The starting design is a 122-residue nanobody modelled against CheY, a bacterial response regulator.

Target sequence: MTTKRILIIDDDDGVREIIQMCLEVAGGWEVITACCGSDGLDLAQKAQPDAILLDVMMPEMDGATTFKYLQANPETQHIPTILLTAKAKMSEKQQFIQLGVTGVITKPFEAMDLVNQIRTLLQWTE

Starting nanobody: QVQLVESGGGLVQPGGSLRLSCAASGFTFSRFLMTWVRQAPGKGPEWIADINSRGRTARDDSTKGRFTISRDNAKNTLYLQMTSLKPEDTALYYCTALGYDEGEGSEFVEYRGPGTQVTVSS

Predicted starting complex, target first:
């Protein structure tokens, strides 16, 4: 049984570190990280993670644009992508779902809740 | 050398149907994310739907399922099936293609066609 690998793309060092700790400790997953959309695109292709957690609000290349580029690349378009957003309104979440992402998770979150949401959205048993 | 050519537009009565086509050449169509966009006079561009190289689609809820995007990679052609057309659907409809340029490195490129006019009027 192989360990799942998740790529986190988030420009906030503190948030990125917290999410990594949550997923490694509570989820038991491998985590790789990128601090911006463009580095995230390169890593997604090279590392072929099992899933991507993608922050919506990033400077220069936001999460929606990053997701569009993931979908435009045949080598990364298969990787399920979950958006992370501070926006809790249902209408805003529906706008993101229309882009074709696997799911949307609202910040802030507690560690076990984050892991459980990821398992539910990706239909992972572990 | 890259070409995107839309066709199938025209004048149609409310409630009617049209099938738009976007014929592609000069790039590897099957590897590109294809998108339909429309633009009414005096308004900005409006994203309608896209379809990736594996056939996964995404579409704007505002058309309420009246528009269906599809592609035929063997014919290098993108389609938009439009039904239950309304006057507010009147616009120039064009396709775009987003993908890798396999030339110098892994730079993304975007191509755009000139569009086909759809006019919905009694």
């Amino acid at each position: 049984m192989t360990t799942k690998r998740i790529l986190i793309i988030d420009d906030d060092d503190g948030v990125r570190e917290i999410i990594q700790m949550c997923l490694e400790v509570a989820g038991g997953w491998e985590v790789i990280t990128a601090c911006c959309g463009s580095d995230g695109l390169d890593l997604a292709q090279k590392a072929q993670p099992d899933a991507i957690l993608l922050d919506v609000m990033m400077p220069e290349m936001d999460g929606a644009t990053t997701f569009k580029y993931l979908q435009a690349n045949p080598e990364t378009q298969h990787i399920p992508t979950i958006l992370l957003t501070a926006k809790a309104k249902m209408s805003e979440k529906q706008q993101f779902i229309q882009l074709g992402v696997t799911g949307v998770i609202t910040k802030p979150f507690e560690a076990m809740d984050l892991v459980n949401q990821i398992r539910t959205l990706l239909q992972w048993t572990e | 050398q890259v070409q995107l050519v839309e066709s199938g537009g025209g004048l149609v009565q409310p409630g009617g149907s049209l099938r738009l086509s976007c014929a592609a050449s000069g790039f590897t169509f099957s590897r590109f994310l294809m998108t339909w966009v429309r633009q009414a006079p005096g308004k900005g561009p409006e994203w309608i739907a896209d379809i990736n190289s594996r056939g996964r689609t995404a579409r704007d809820d505002s058309t309420k399922g009246r528009f269906t995007i599809s592609r035929d990679n063997a014919k290098n052609t993108l389609y938009l099936q439009m039904t239950s057309l309304k006057p507010e659907d009147t616009a120039l409809y064009y396709c775009t293609a987003l993908g890798y340029d396999e030339g110098e490195g892994s730079e993304f490129v975007e191509y755009r066609g000139p569009g086909t006019q759809v006019t919905v009027s009694s």

The nanobody sits across several CheY helices and the loop running from N73 to Q77. From its first binding loop, CDR1, R31 and L33 rest on the target's P74 and A72. In CDR2, N52 and S53 hydrogen-bond to the target's Q71 and Q77. In CDR3, L98 and F108 cover the target's Y69 and A72, while Y100 lies against N73 and hydrogen-bonds to Q45. The nanobody's A58 and D61 reach the target's L99 and Q98.

Numbering is sequential along each chain, with no antibody scheme, and every change is to the nanobody. All structures and outcomes here come from predictions of the interface and its quality, with no experiment behind them.

## Round 1: S106->R

S106, in CDR3, has no lasting contact with CheY. What does a long, positively charged arginine do here?

Prediction: The variant outperforms the starting design in silico and becomes the baseline, the best design so far, on which the next change is made. R106 only grazes the target's Q45. Its charge may suit that helix, which also carries the acidic D39 and D42.

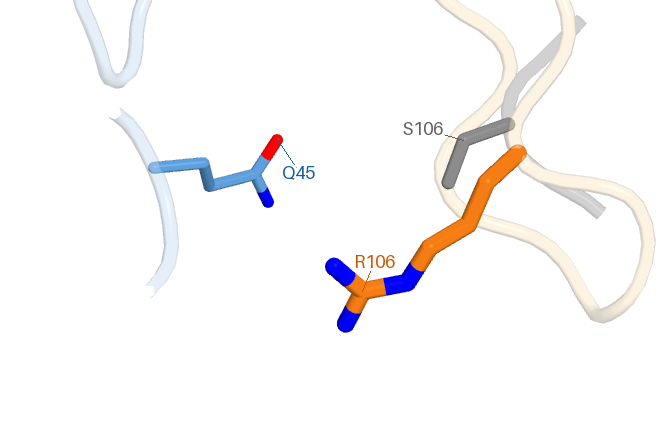
S106->R beside the target's Q45, with the old side chain in gray, the new one in orange and the target residue in blue. The close-ups each come from a single predicted structure, whose polar contacts are dashed; the text goes by what most predictions agree on, which may be fewer bonds.

## Round 2: L98->W

L98, in CDR3, nestles against the target's K68, Y69 and A72. How does a larger hydrophobic side chain fare?

Prediction: Tryptophan is predicted to be very harmful, so leucine stays. No reliable binding pose emerges. The double ring is probably too bulky for a position so close to the helix.

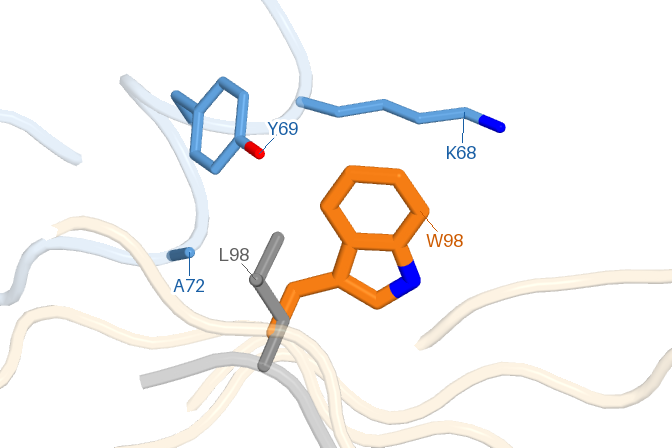
L98->W with the target's K68, Y69 and A72.

## Round 3: Y100->I

In the baseline, Y100 of CDR3 leans on the target's N73. What happens when isoleucine takes its place?

Prediction: The variant underperforms badly in silico and is dropped. It cannot be placed on CheY with confidence, which suggests that a short, branched side chain is no substitute for tyrosine's flat ring and hydroxyl.

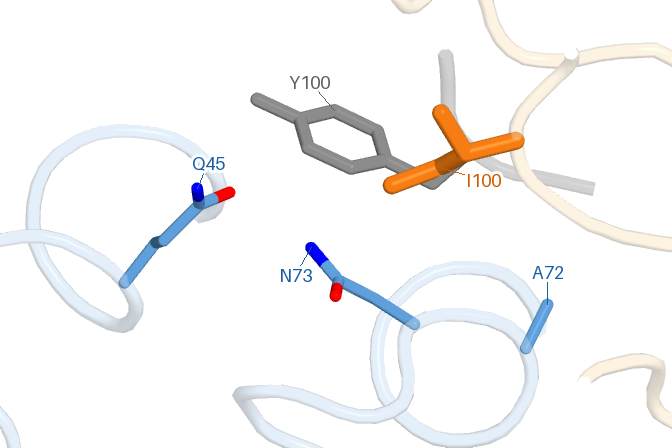
Y100->I with the target's Q45, A72 and N73.

## Round 4: V109->L

V109, late in CDR3, makes no consistent contact with the target. Does the extra carbon of leucine matter?

Prediction: The change is predicted to be helpful and joins the baseline. L109 has no consistent contact either, so the contacts do not explain the gain. An effect on the loop's own packing is one possibility.

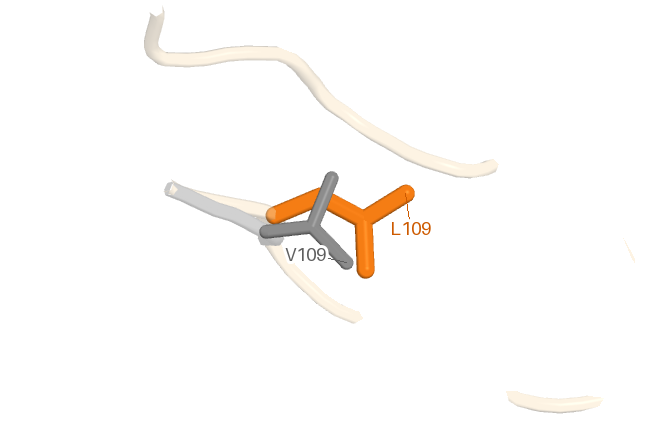
V109->L, with no target residue near enough to be drawn.

## Round 5: R31->L

R31, in CDR1, lies against the target's P74. How does leucine do opposite this nonpolar ring?

Prediction: Leucine underperforms by a wide margin in silico, and R31 is retained. The modelled complex has no dependable pose. Arginine's reach or charge may matter here, perhaps because the target's acidic E75 follows P74.

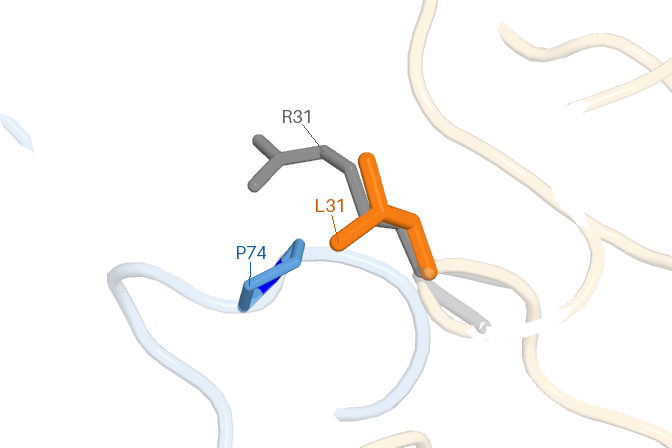
R31->L with the target's P74.

## Round 6: R54->A

R54, in CDR2, rests on the target's Q77 and hydrogen-bonds to it through the backbone. What follows from trimming it to a methyl group?

Prediction: Alanine outperforms arginine in silico and is carried forward. A54 just brushes Q77, so the gain comes despite reduced contact. A small residue may let the neighboring parts of CDR2 settle more easily.

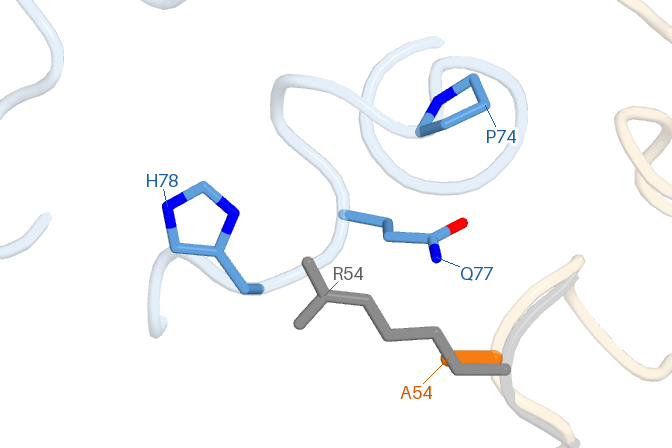
R54->A with the target's P74, Q77 and H78.

## Round 7: A54->H

A54 now has only that glancing contact with the target's Q77. What does histidine, a ring able to form hydrogen bonds, bring?

Prediction: The change is predicted to be strongly harmful, and A54 remains. H54 does press against Q77 and hydrogen-bonds to it through both backbone and side chain, so the contacts do not account for the loss. Extra local bonds need not mean a better interface overall.

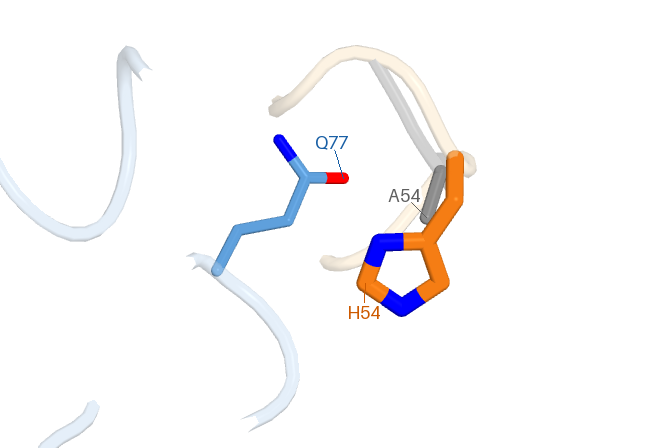
A54->H with the target's Q77.

## Round 8: L33->I / A54->M / L98->V

L33 sits on the target's Q71 and A72, A54 skims Q77, and L98 covers K68, Y69 and A72. What is the effect of three swaps that keep all three positions nonpolar?

Prediction: Together they underperform the baseline severely in silico, and none is kept. No convincing pose is found. Isoleucine and valine branch next to the backbone and may fit the helix less well than leucine, while methionine restores bulk at position 54. The loss cannot be assigned to any one change.

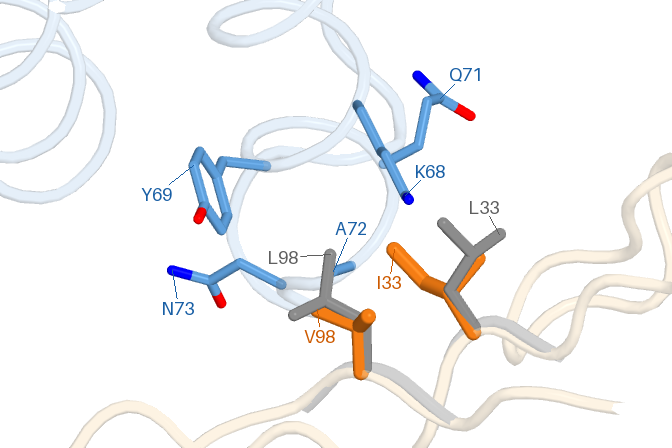
L33->I / L98->V, laid onto the earlier design's pose, with the target's K68, Y69, Q71, A72 and N73.

## Round 9: N52->D

N52, in CDR2, hydrogen-bonds to the target's Q71 and lies against Q77. How does aspartate, similar in shape but negatively charged, compare?

Prediction: Aspartate is predicted to be very harmful and is set aside. The nanobody's placement becomes uncertain. Asparagine's side chain can donate a hydrogen bond, whereas aspartate's normally only accepts, so a lost donor or a partly buried charge is a plausible cause.

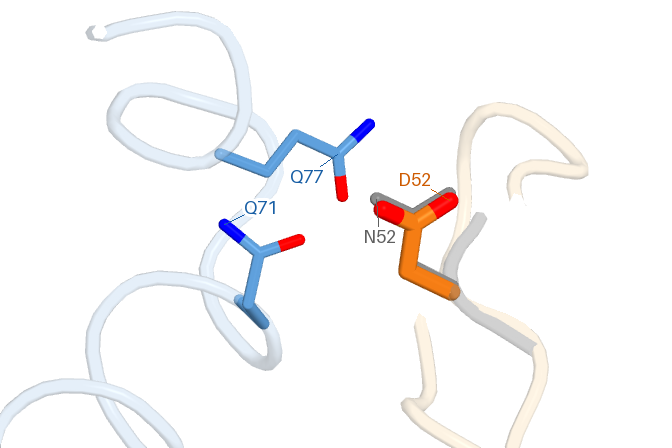
N52->D, laid onto the earlier design's pose, with the target's Q71 and Q77.

## Round 10: S53->F

Next along CDR2, S53 forms a hydrogen bond with the target's Q77. What if a phenyl ring replaces its hydroxyl?

Prediction: In silico, the variant greatly underperforms the baseline, which keeps S53. There is no trustworthy pose to inspect. Phenylalanine cannot make the side-chain hydrogen bond and probably crowds the target's loop as well.

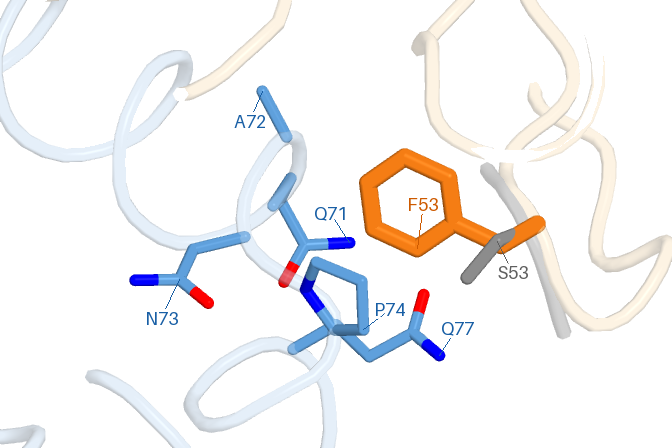
S53->F with the target's Q71, A72, N73, P74 and Q77.

## Round 11: Y100->F

Y100 still rests against the target's N73. What happens if it keeps its ring and loses only the hydroxyl?

Prediction: The change is predicted to be harmful, so tyrosine stays. F100 retains the contact with N73, leaving no clear explanation in the contacts. The setback is smaller than with isoleucine, which suggests that the ring does much of the work and the hydroxyl adds to it.

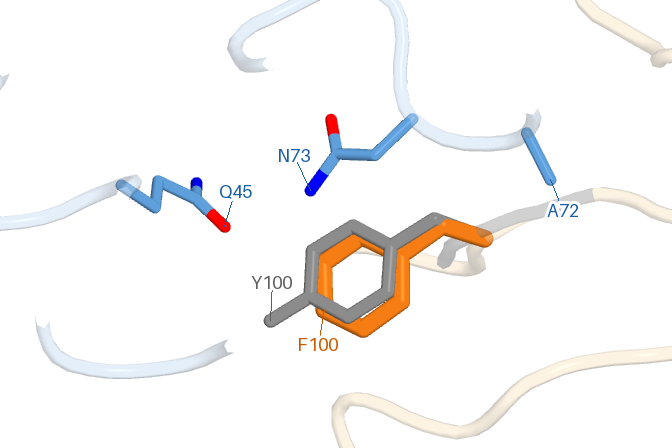
Y100->F with the target's Q45, A72 and N73.

## Round 12: F108->P

F108, in CDR3, spreads over the target's L41, Y69 and A72. How does the small, rigid ring of proline fare in its place?

Prediction: Proline outperforms phenylalanine in silico and enters the baseline. P108 touches only Y69. Elsewhere, the nanobody's Y100 gains contact with the target's A72, and its R56 loses a hydrogen bond to Q71. Proline restricts the backbone and may hold CDR3 in a shape that more than repays the lost contacts.

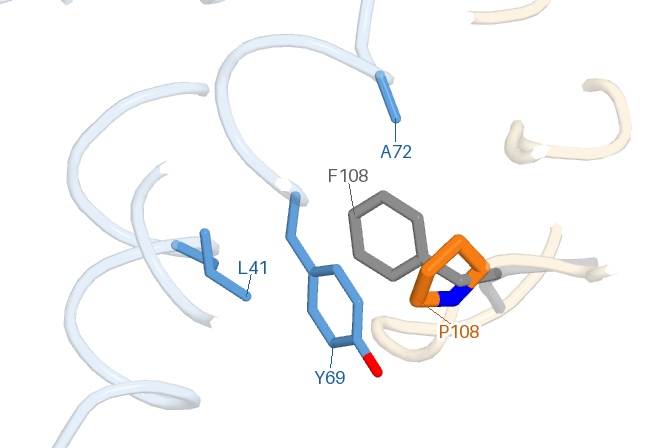
F108->P with the target's L41, Y69 and A72.

## Round 13: L33->Q

L33, in CDR1, presses on the target's Q71 and A72. What does a polar side chain of roughly similar size do?

Prediction: Glutamine is predicted to be highly harmful, and the baseline is unchanged. The complex lacks a reliable pose. The methyl group of A72 offers an amide no hydrogen-bond partner, so this spot likely calls for a nonpolar residue.

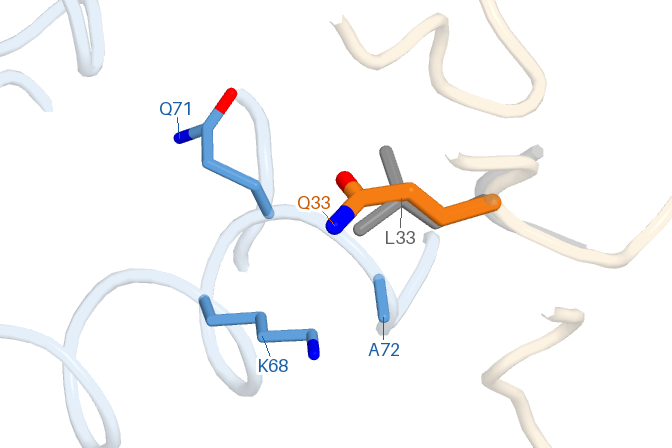
L33->Q with the target's K68, Q71 and A72.

## Round 14: R31->F

R31 continues to lean on the target's P74. Aromatic rings often stack on proline, so how does phenylalanine do here?

Prediction: It underperforms arginine in silico and is not adopted. F31 makes only faint contact with the target's A72 and P74. Although the loss is milder than with leucine, both results suggest that a nonpolar surface cannot replace arginine's flexible, charged side chain.

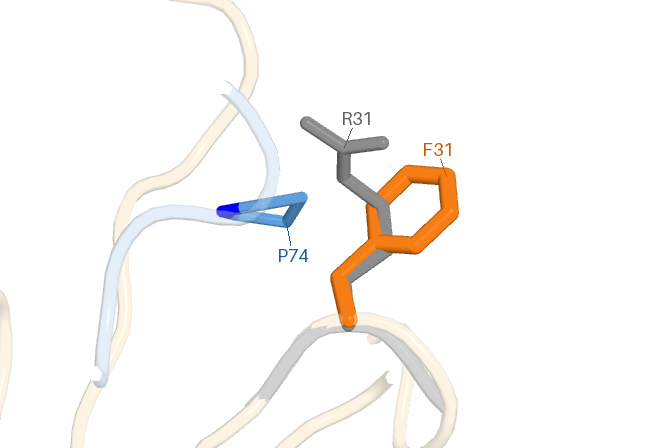
R31->F with the target's P74.

## Round 15: R59->S / G99->R / E102->S

R59, in CDR2, grazes the target's Q98. In CDR3, G99 just reaches A72, and E102 has no stable contact with CheY. What comes of changing all three?

Prediction: The combination is predicted to be helpful, and all three changes carry forward. S102 lies against the target's D42 and hydrogen-bonds to Q45 through backbone and side chain. S59 still only grazes Q98, and R99 brushes A72 and P74. The nanobody's Y100 shifts its packing from A72 and N73 to L41 and Y69, and its D61 gains contact with Q98. Removing a negative charge near the acidic D42 is a plausible benefit, but no change is tested alone, so the credit belongs to the set.

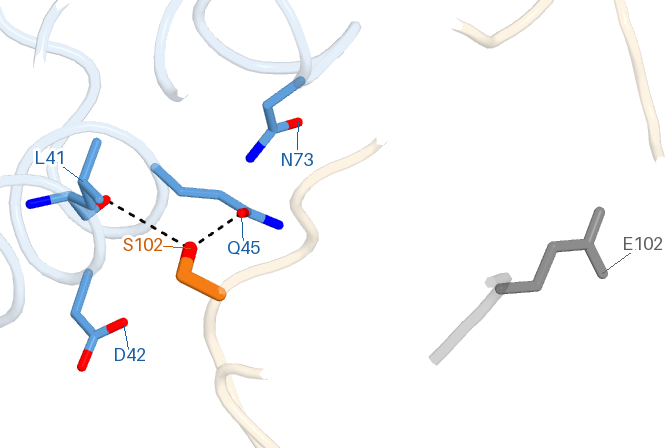
E102->S, with the old nanobody laid onto the new pose, beside the target's L41, D42, Q45 and N73.

## Round 16: G103->K

G103, in CDR3, makes light contact with the target's D42. What does adding lysine's positive charge do?

Prediction: The change is predicted to be harmless but brings no clear gain, so the baseline keeps glycine. K103 forms a salt bridge with the target's E75, while the nanobody's D101 also comes close to E75. Repulsion between those two acids may cancel the new attraction.

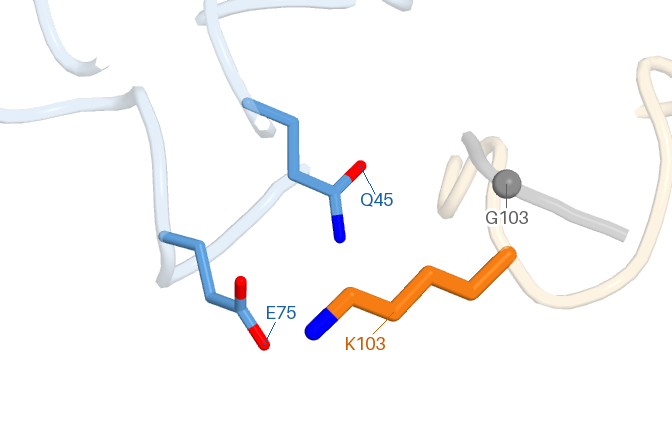
G103->K with the target's Q45 and E75.

## Round 17: S53->D / R56->K / Y100->Q

S53 hydrogen-bonds to the target's Q77, and R56 to Q71 and the backbone of Q77. Y100 lies on the target's L41 and Y69, with its backbone hydrogen-bonded to A72 and N73. How do different polar residues fare at these positions?

Prediction: The trio underperforms heavily in silico and is discarded. No dependable pose remains. Aspartate adds a charge beside Q77, lysine has fewer hydrogen-bonding options than arginine, and glutamine lacks an aromatic ring. Any of these could contribute.

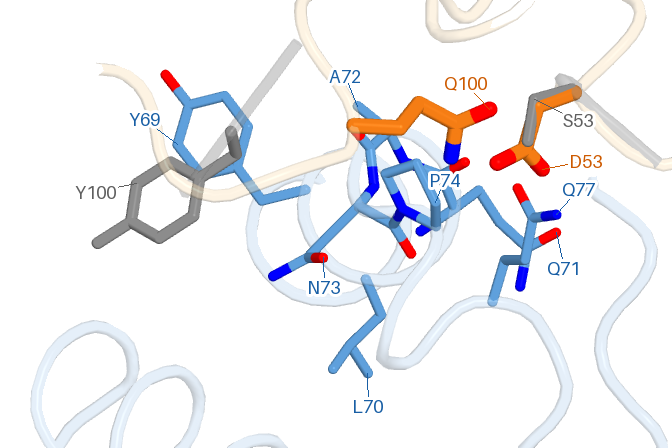
S53->D / Y100->Q, laid onto the earlier design's pose, with target residues including Y69, Q71, A72, N73 and Q77.

## Round 18: Y100->S

Y100 meets the target's L41 and Y69 with its side chain, and A72 and N73 with its backbone. What happens with serine, which has a hydroxyl but no ring?

Prediction: Serine is predicted to be very harmful, and Y100 stays. The nanobody can no longer be positioned with confidence. Every variant without an aromatic ring here shares that result, suggesting that the ring anchors CDR3.

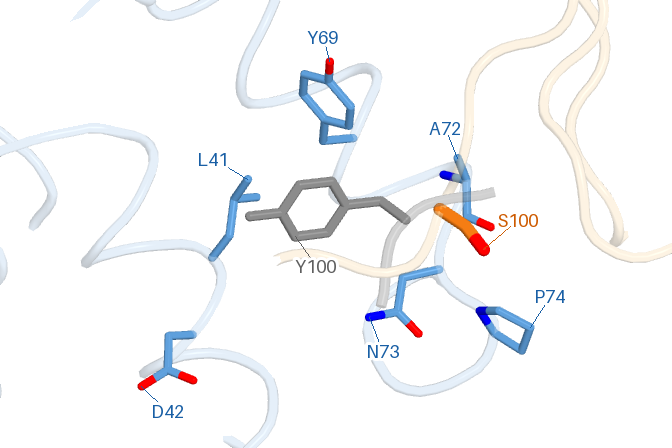
Y100->S with the target's L41, D42, Y69, A72, N73 and P74.

## The resulting design

The best design overall is the baseline set in round 15: QVQLVESGGGLVQPGGSLRLSCAASGFTFSRFLMTWVRQAPGKGPEWIADINSAGRTASDDSTKGRFTISRDNAKNTLYLQMTSLKPEDTALYYCTALRYDSGEGREPLEYRGPGTQVTVSS

It carries R54->A / R59->S / G99->R / E102->S / S106->R / F108->P / V109->L. It far outperforms the starting design in silico, and its interface is predicted with confidence.

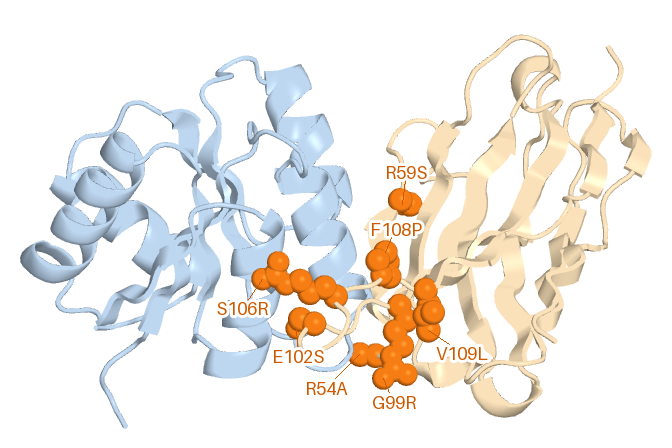
The whole final complex, with CheY in pale blue, the nanobody in pale orange and the side chains that differ from the start as orange spheres.

## What CheY wants from a binder

The predictions favor a closely fitted nonpolar center over the target's Y69 and A72, with leucines at nanobody positions 33 and 98, tyrosine at 100 and proline at 108. Beside it, arginine at 31 is the preferred partner for the target's P74.

Around that center, they favor well-matched polar groups. The nanobody's N52, S53 and R56 hydrogen-bond to the target's Q71 and Q77, with alanine preferred at position 54. On the target's acidic helix, S102 bonds to Q45, and in the final model R106 forms salt bridges with D39 and D42. The nanobody's W47, A58, D60 and D61 cover the target's Q94, Q98 and L99, though no round tests those four positions.

The predictions argue against bulky rings at nanobody positions 53, 54 and 98, a negative charge at 52, a polar residue at 33, nonpolar replacements at 31 and loss of the ring at 100. They favor preserving those anchors while adjusting charge and loop shape around them, particularly in CDR3.